Student: The target is a UspA domain-containing protein from Eggerthellaceae. Its sequence is: MQFKKILVPFDGSEHALSALKVARGLAGDEASAEVHVVTVLLATTLASNYDPSARTLARSPLSLSHFNEYENMVSSVLDNAREDLKRDMGDAFEGASCHLVMEAVVSSSPAAGIVDYVDEHECDLVIMGRRGLGALRGVLGSVSYGVLHAVDIPVLTVK

The starting minibinder is: NEEEEEEEENEKIEKLAEILIEEFYEEEGFDENDLSDDNVDELIEKFIEFAKKKVKELFPDISPEELEDLMLKLIFVFHAELRKILKKLKKQ

Co-folded model of the target and the binder:
């Protein structure tokens, strides 16, 4: 079986780096393969990191009802996440022939973020760390379980 | 540990948000195909009022600080869902 569009959810953890190495070994020399390394940011995490002075509704109520202001903030956070992803990947795909896609997305839940990406890009494999930091934590818990039940493609968990 | 407890709390909030958003859509008679840049802000304002009422009913002893934290998370989840819907519609 030859995989063409591989998704690797990535949070910079050692487990996520191990998943990258597996993806590199599986598809790195296939020029027709795409490897999508994606940071999934959670809406609840973005809310927790939102300006502490705005935690009271009186300080920044308008920005919360204006979708364009939300979109502007999200775009900036996603740009920063893509830069962090590039830095944290290091040279994992140096010399690879495959097409590497580095992206960041925001989602309402960890599993939904992975499922939506798989559907949008027609991925044919997910390679994910067993335990990660942030959105991908709990490989024995709800995230891995949710992904396995929601996608129709193979999921490879890396120890 | 603190990271595991935070993840469990976020999962509960994510599930609560899912329930409230579904109830809100039913109450408004919302059809996602009608969402647009022209009506999204009004929908968000209505959700904020709806969610605040529901949170106070579900958690009548909630402190002001806890209410603000929970509402912020619910609002951000709602924005993320609307962002997804709008992106899907623009692709059509």
């Amino acid at each position: 079986m030859q995989f063409k569009k591989i998704l690797v959810p990535f949070d910079g953890s050692e487990h996520a780096l191990s998943a990258l190495k597996v993806a590199r070994g599986l598809a790195g020399d296939e020029a027709s393969a795409e490897v999508h390394v994606v940071t999934v940011l959670l809406a609840t995490t973005l809310a927790s990191n939102y300006d502490p002075s705005a935690r009271t509704l009186a300080r920044s109520p308008l920005s919360l009802s204006h979708f364009n202001e939300y979109e502007n903030m999200v775009s900036s956070v996603l740009d920063n996440a893509r830069e962090d992803l590039k830095r944290d990947m290091g040279d994992a795909f140096e010399g690879a022939s495959c097409h590497l896609v580095m992206e960041a997305v925001v989602s309402s839940s960890p599993a939904a973020g992975i499922v939506d990406y798989v559907d949008e890009h027609e991925c044919d494999l997910v390679i994910m760390g067993r335990r990660g930091l942030g959105a991908l934590r709990g490989v024995l818990g709800s995230v891995s379980y949710g992904v396995l039940h929601a996608v129709d493609i193979p999921v490879l968990t890396v120890k | 540990n603190e990271e595991e407890e935070e993840e469990e709390e976020n999962e509960k909030i994510e599930k609560l948000a899912e329930i409230l958003i579904e109830e809100f859509y039913e109450e408004e008679g919302f059809d996602e195909n009608d969402l647009s840049d022209d009506n999204v802000d009004e929908l968000i304002e209505k959700f904020i009022e709806f969610a605040k009422k529901k949170v106070k009913e579900l958690f009548p002893d909630i402190s002001p600080e806890e209410l603000e934290d929970l509402m912020l998370k619910l609002i951000f989840v709602f924005h993320a869902e609307l962002r997804k819907i709008l992106k899907k519609l623009k692709k059509q």

Where does it sit?

Tutor: Against target helices bearing A43 to A47 and F67 to V74, neighboring loops, and the stretch from V106 to S109. All structures and outcomes here are computed, and none has been tested experimentally. Each step alters the template, the best design so far. Replaced residues belong to the binder, and the partners they touch to the target.

Student: What about E7→D, L72→M and F76→L? E7 has no stable partner, L72 touches A47, Y50 and L64, and F76 nestles among those and A43, L46, Y70 and M73.

Tutor: The variant comes out far behind in the prediction. Both new hydrophobic side chains miss Y50, and L76 also loses A43 and M73. Leucine probably underfills this pocket.

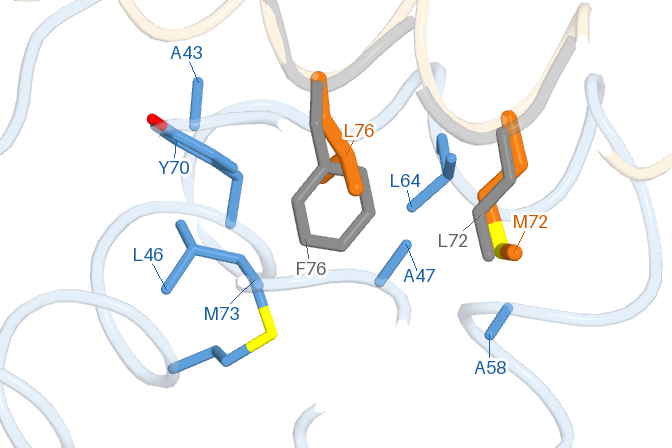
F76→L and L72→M near target L46, A47 and Y70, with old side chains gray, new ones orange and target residues blue. Throughout, dashed lines are the polar contacts of just the one model drawn; the text goes by what most predictions agree on, which may be fewer bonds.

Student: And E14→D, D69→L and L86→F? E14 rests on S109, L86 on F67, and D69 on nothing steadily.

Tutor: Computed binding goes down. F86 keeps F67 and L69 finds no partner, while the shorter D14 only grazes S108 and S109, which may contribute.

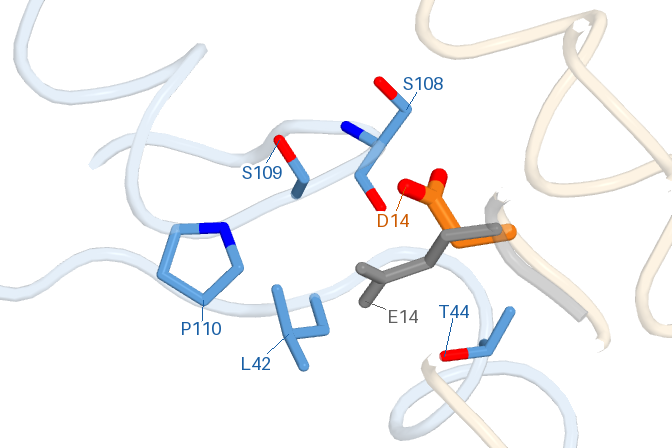
E14→D near target T44, S108 and S109.

Student: Take K73→E, R83→A and K84→L. K73 touches A47, R83 lies against F67, V74 and V106 while salt-bridging E71, and K84 pairs with D116.

Tutor: This is expected to reduce affinity. E73 adds a hydrogen bond to S48, but both salt bridges vanish and A83 reaches only F67, probably leaving nonpolar surface uncovered.

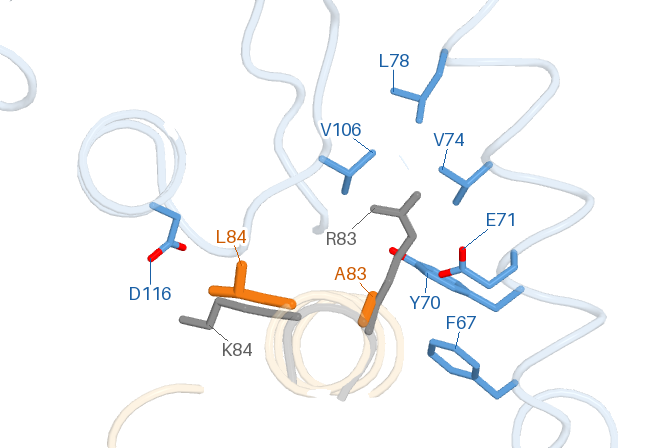
R83→A and K84→L near target F67, E71, V74 and D116.

Student: How about I48→R, F76→M and A80→R? I48 meets S65, F76 fills its pocket, and A80 brushes A43, Y70, S107 and S108.

Tutor: They are predicted to be very harmful. No reliable binding arrangement emerges, so contacts cannot tell us why.

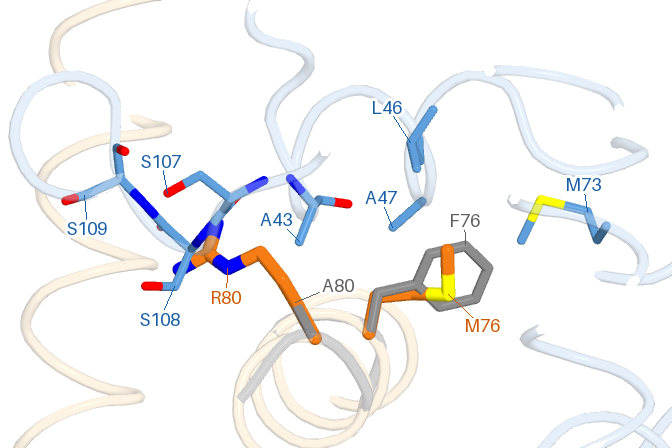
F76→M and A80→R overlaid on the template's pose, near target A43, L46 and S108.

Student: V77 touches S108, R83 bridges to E71, and K91 to E120. What do V77→I, R83→Y and K91→R do?

Tutor: The design falls behind in the prediction. I77 adds A43 and T44, and R91 keeps its bridge. Y83 lies against F67, Y70 and E71 but misses V74, and binder F76 loses Y70, so the ring may disturb nearby packing.

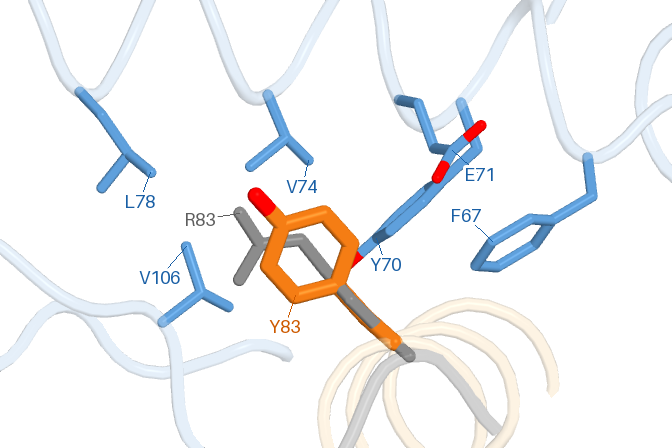
R83→Y near target F67, Y70, E71 and V74.

Student: Consider E45→G, K73→L and A80→V. E45 touches S65, K73 touches A47, and A80 skims the surface near S107.

Tutor: Computed binding goes down sharply. G45 loses S65, L73 adds T44, and V80 presses on A43, V106 and S107. Binder H79 loses its hydrogen bond to L64, perhaps because valine's bulk nudges the helix.

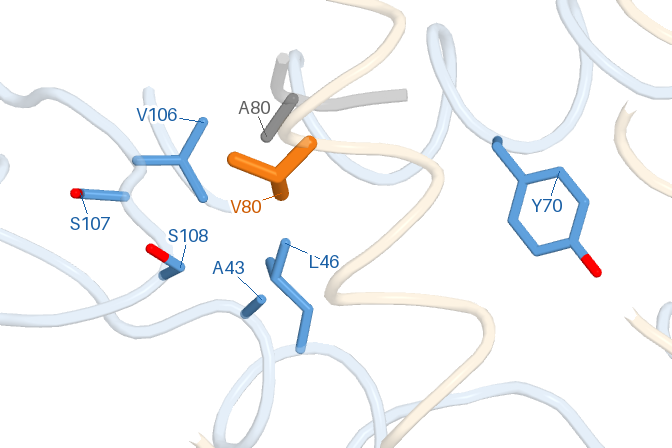
A80→V near target A43, V106 and S107.

Student: And E14→R, F76→W and L82→F? E14 sits on S109, F76 in its pocket, and L82 just reaches F67.

Tutor: Expect a large drop in predicted affinity. The binder has no dependable placement. Tryptophan may overfill the pocket, though it is not tested alone.

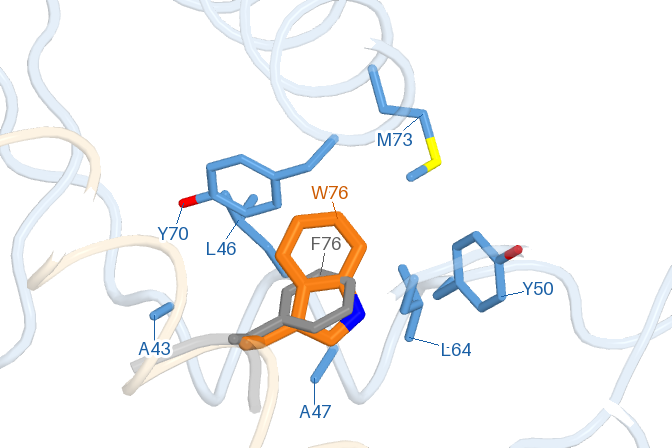
F76→W near target L46, A47, Y50 and Y70.

Student: What of F76→M, R83→K and K84→H? Those residues contact the pocket, E71 and D116, respectively.

Tutor: This comes out far behind, with no trustworthy predicted pose. Flexible methionine may substitute poorly for a flat ring, and mostly neutral histidine for lysine.

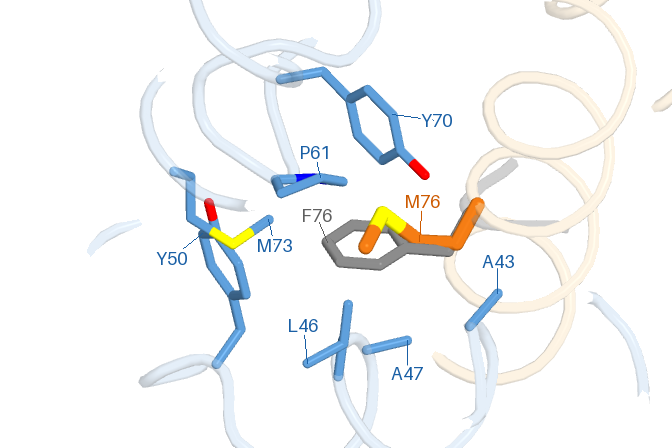
F76→M near target L46, Y50, Y70 and M73.

Student: How do E3→K, E68→D and A80→R fare? E3 has no lasting contact, E68 grazes R55 and T56, and A80 lightly meets S108 and its surroundings.

Tutor: They are expected to reduce affinity greatly, and the complex is again uncertain. With the other replacements peripheral, crowding by R80 is my suspect.

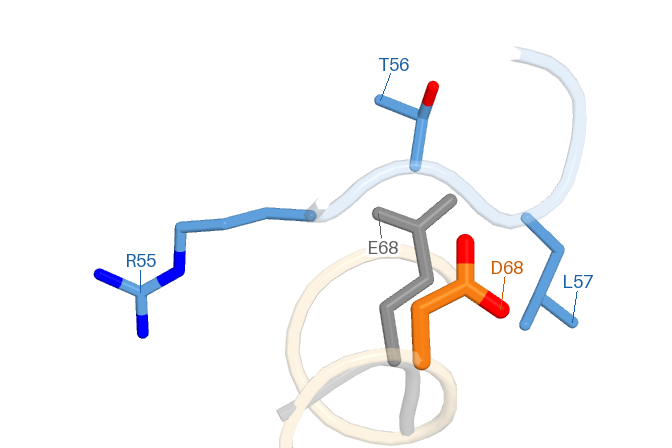
E68→D overlaid on the template's pose, near target R55, T56 and L57.

Student: Suppose E3→Q, E11→F and E45→K. E3 is free, E11 hydrogen-bonds to S142, and E45 touches S65.

Tutor: That is predicted to be harmless, leaving things about level. Q3 brushes L133, F11 loses S142, and K45 keeps S65 despite the reversed charge. These glutamates seem dispensable.

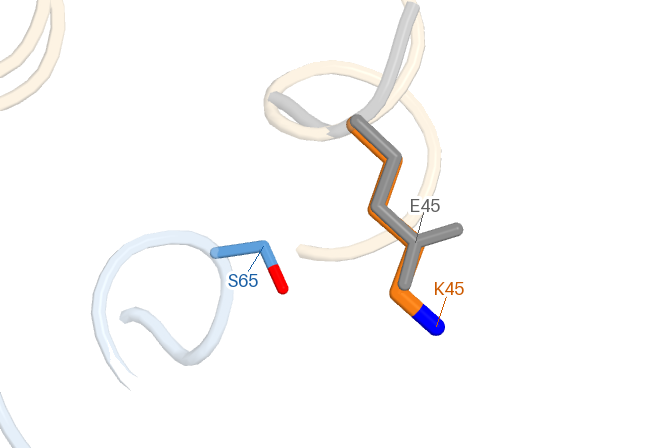
E45→K beside target S65.

Student: What about E22→K, E45→D and H79→G? E22 has no partner, E45 touches S65, and H79 lies against F67 and Y70 while hydrogen-bonding to L64's backbone.

Tutor: This comes out ahead in the prediction, and all three enter the template. K22 and D45 make no steady contact, and G79 hardly any. But binder A80 gains a backbone hydrogen bond to Y70, and L82 settles on F67. Removing histidine may let the helix seat more closely, though no replacement is isolated.

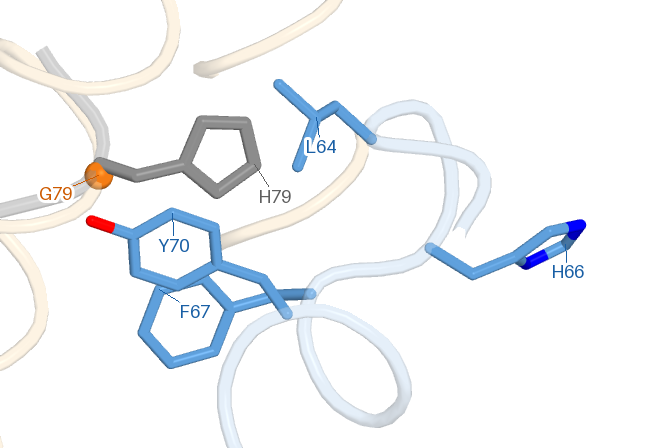
H79→G near target L64, F67 and Y70.

Student: From there, E8→D, E14→I and R83→N? E8 is free, E14 touches S109, and R83 contacts V74 and V106 and pairs with E71.

Tutor: Computed binding goes down. I14 keeps S109, but N83 trades all those partners for F67. Short, polar asparagine probably covers this largely nonpolar patch poorly.

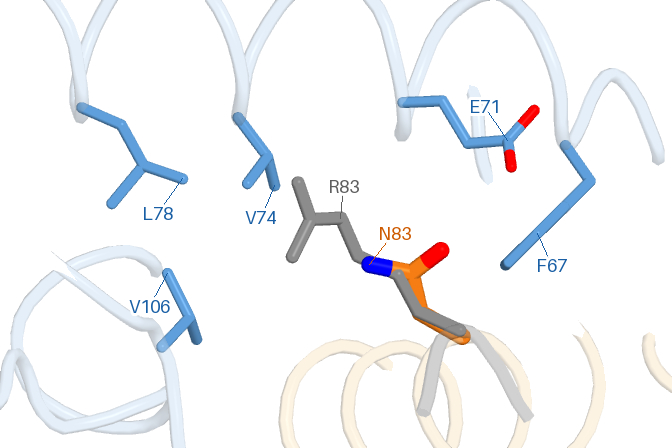
R83→N near target F67, E71, V74 and V106.

Student: And D41→I, A80→R and K84→H? D41 hydrogen-bonds to F67's backbone, A80's backbone to Y70, and K84 pairs with D116.

Tutor: The predicted harm is large. R80 reaches V106 through S108, but the binder shifts, I41 cannot make aspartate's hydrogen bond, and H84 leaves D116. The new contacts seem to come at the cost of the original fit.

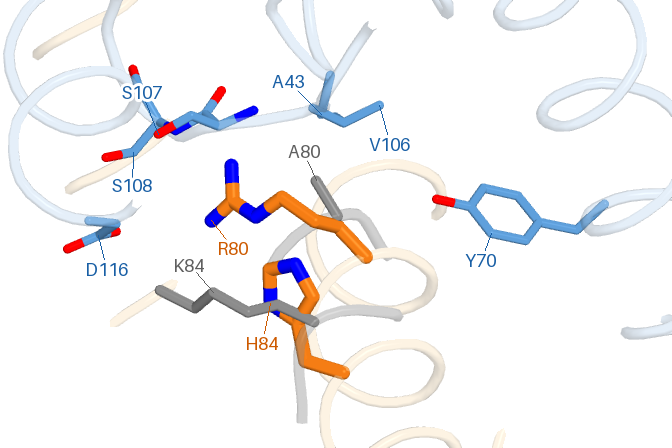
A80→R and K84→H near target Y70, S107 and D116.

Student: Try K73→H, A80→M and L82→G. Their current partners are A47, Y70 and F67, respectively.

Tutor: The design lands far behind, without a credible modelled pose. Methionine may crowd position 80, while another glycine could loosen the helix.

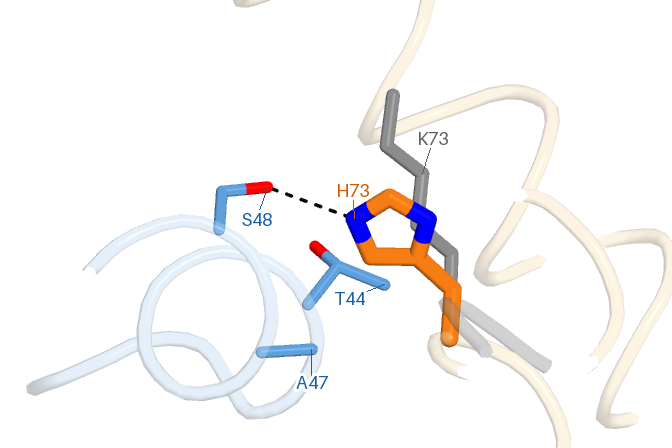
K73→H near target T44, A47 and S48.

Student: What happens with E11→S, D41→S and A80→I? E11 skims S142, while D41 and A80 hydrogen-bond to F67 and Y70.

Tutor: They are expected to reduce affinity. S11 has no partner, and S41 bonds to L64's backbone instead. I80 keeps Y70 and adds A43, V106 and S107, yet binder L82 loses F67 and R83 loses V106. Bulk here may again displace neighbors.

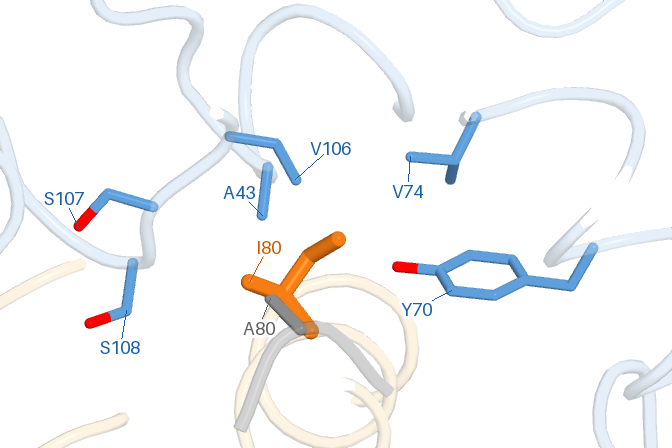
A80→I near target A43, Y70, V106 and S107.

Student: And E4→I, D45→Y and I75→A, where none of the old residues holds a steady contact?

Tutor: Computed binding stays about the same. I4 meets L136, Y45 grazes S65, and A75 touches L62. These peripheral contacts apparently add little.

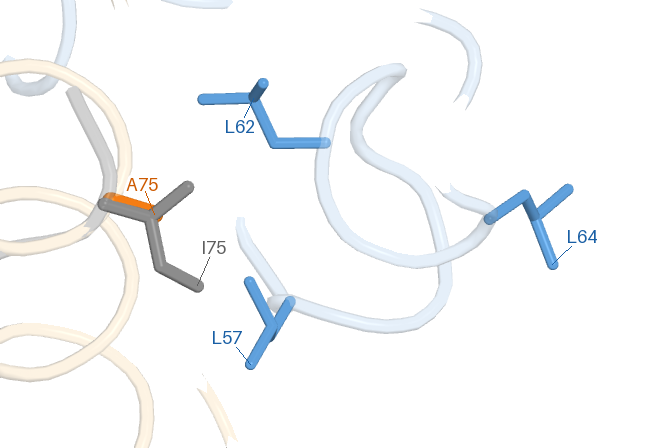
I75→A near target L57, L62 and L64.

Student: What about L72→F, R83→L and K91→R? L72 touches Y50, R83 contacts V74 and V106 and bridges to E71, and K91 bridges to E120.

Tutor: These are expected to enhance affinity, and all join the template. F72 spreads across A47, Y50, R55, T56 and S60. L83 gives up the salt bridge but covers F67, Y70, E71 and V74, while R91 keeps E120. Broader hydrophobic packing probably helps, though the credit cannot be divided.

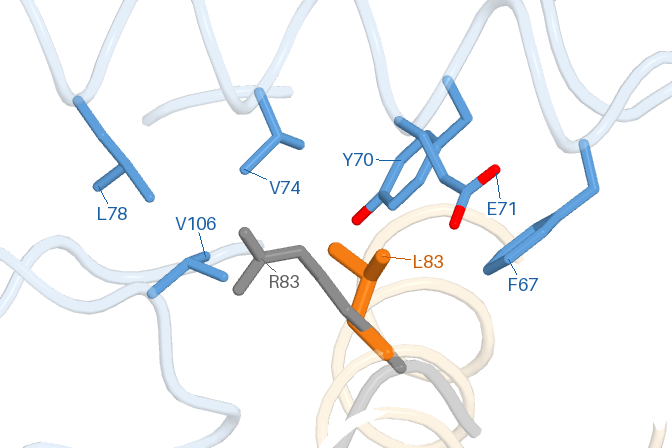
R83→L near target F67, Y70, E71 and V74.

Student: And E11→H, V40→D and G79→N? E11 skims S142, V40 rests on F67, and G79 brushes L62, F67 and Y70.

Tutor: Computed binding goes down steeply. H11 has no partner, D40 puts a charge against F67, and N79 presses on F67 and Y70. Polar groups probably suit these rings poorly, and asparagine refills the space glycine leaves.

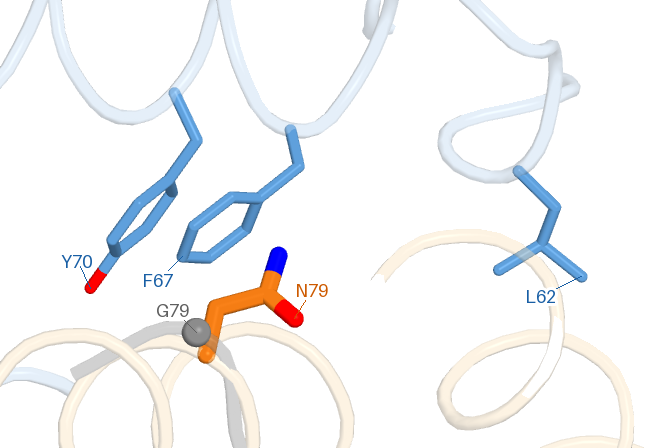
G79→N near target L62, F67 and Y70.

Student: Which design is best overall?

Tutor: The one carrying E22→K, E45→D, L72→F, H79→G, R83→L and K91→R, which comes out ahead of the start with a confidently predicted interface: NEEEEEEEENEKIEKLAEILIKEFYEEEGFDENDLSDDNVDELIDKFIEFAKKKVKELFPDISPEELEDLMFKLIFVFGAELLKILKKLKRQ

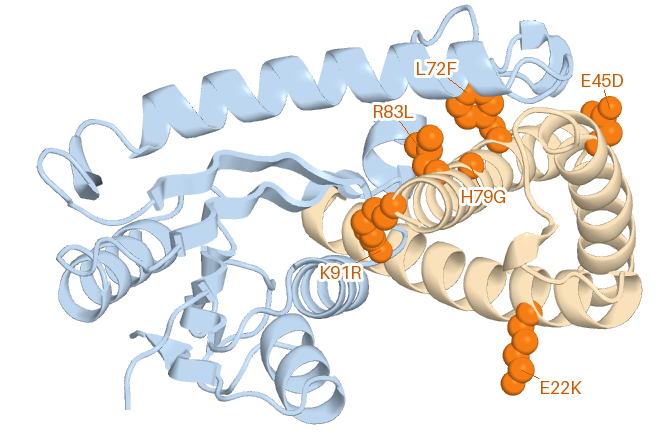
The final complex, with the target pale blue, the binder pale orange and side chains differing from the start as orange spheres.

Student: So what does this target want?

Tutor: With the caution that replacements come in groups, the predictions favor a hydrophobic face on the binder's third helix: phenylalanine at 76 in the pocket of target L46, A47, Y50, Y70 and M73, phenylalanine at 72 beside it, and leucine at 83 over V74. Binder G79 and A80 stay tiny, while V40, I44, L82 and L86 surround target F67.

At the rim, they favor keeping binder D41's hydrogen bond to F67's backbone, E81's to S108, and positive charges at 84 and 91 facing target D116 and E120. Binder position 45 seems tolerant. They disfavor replacing F76, enlarging 79 or 80, shortening 83 to alanine or asparagine, and putting a charge at 40.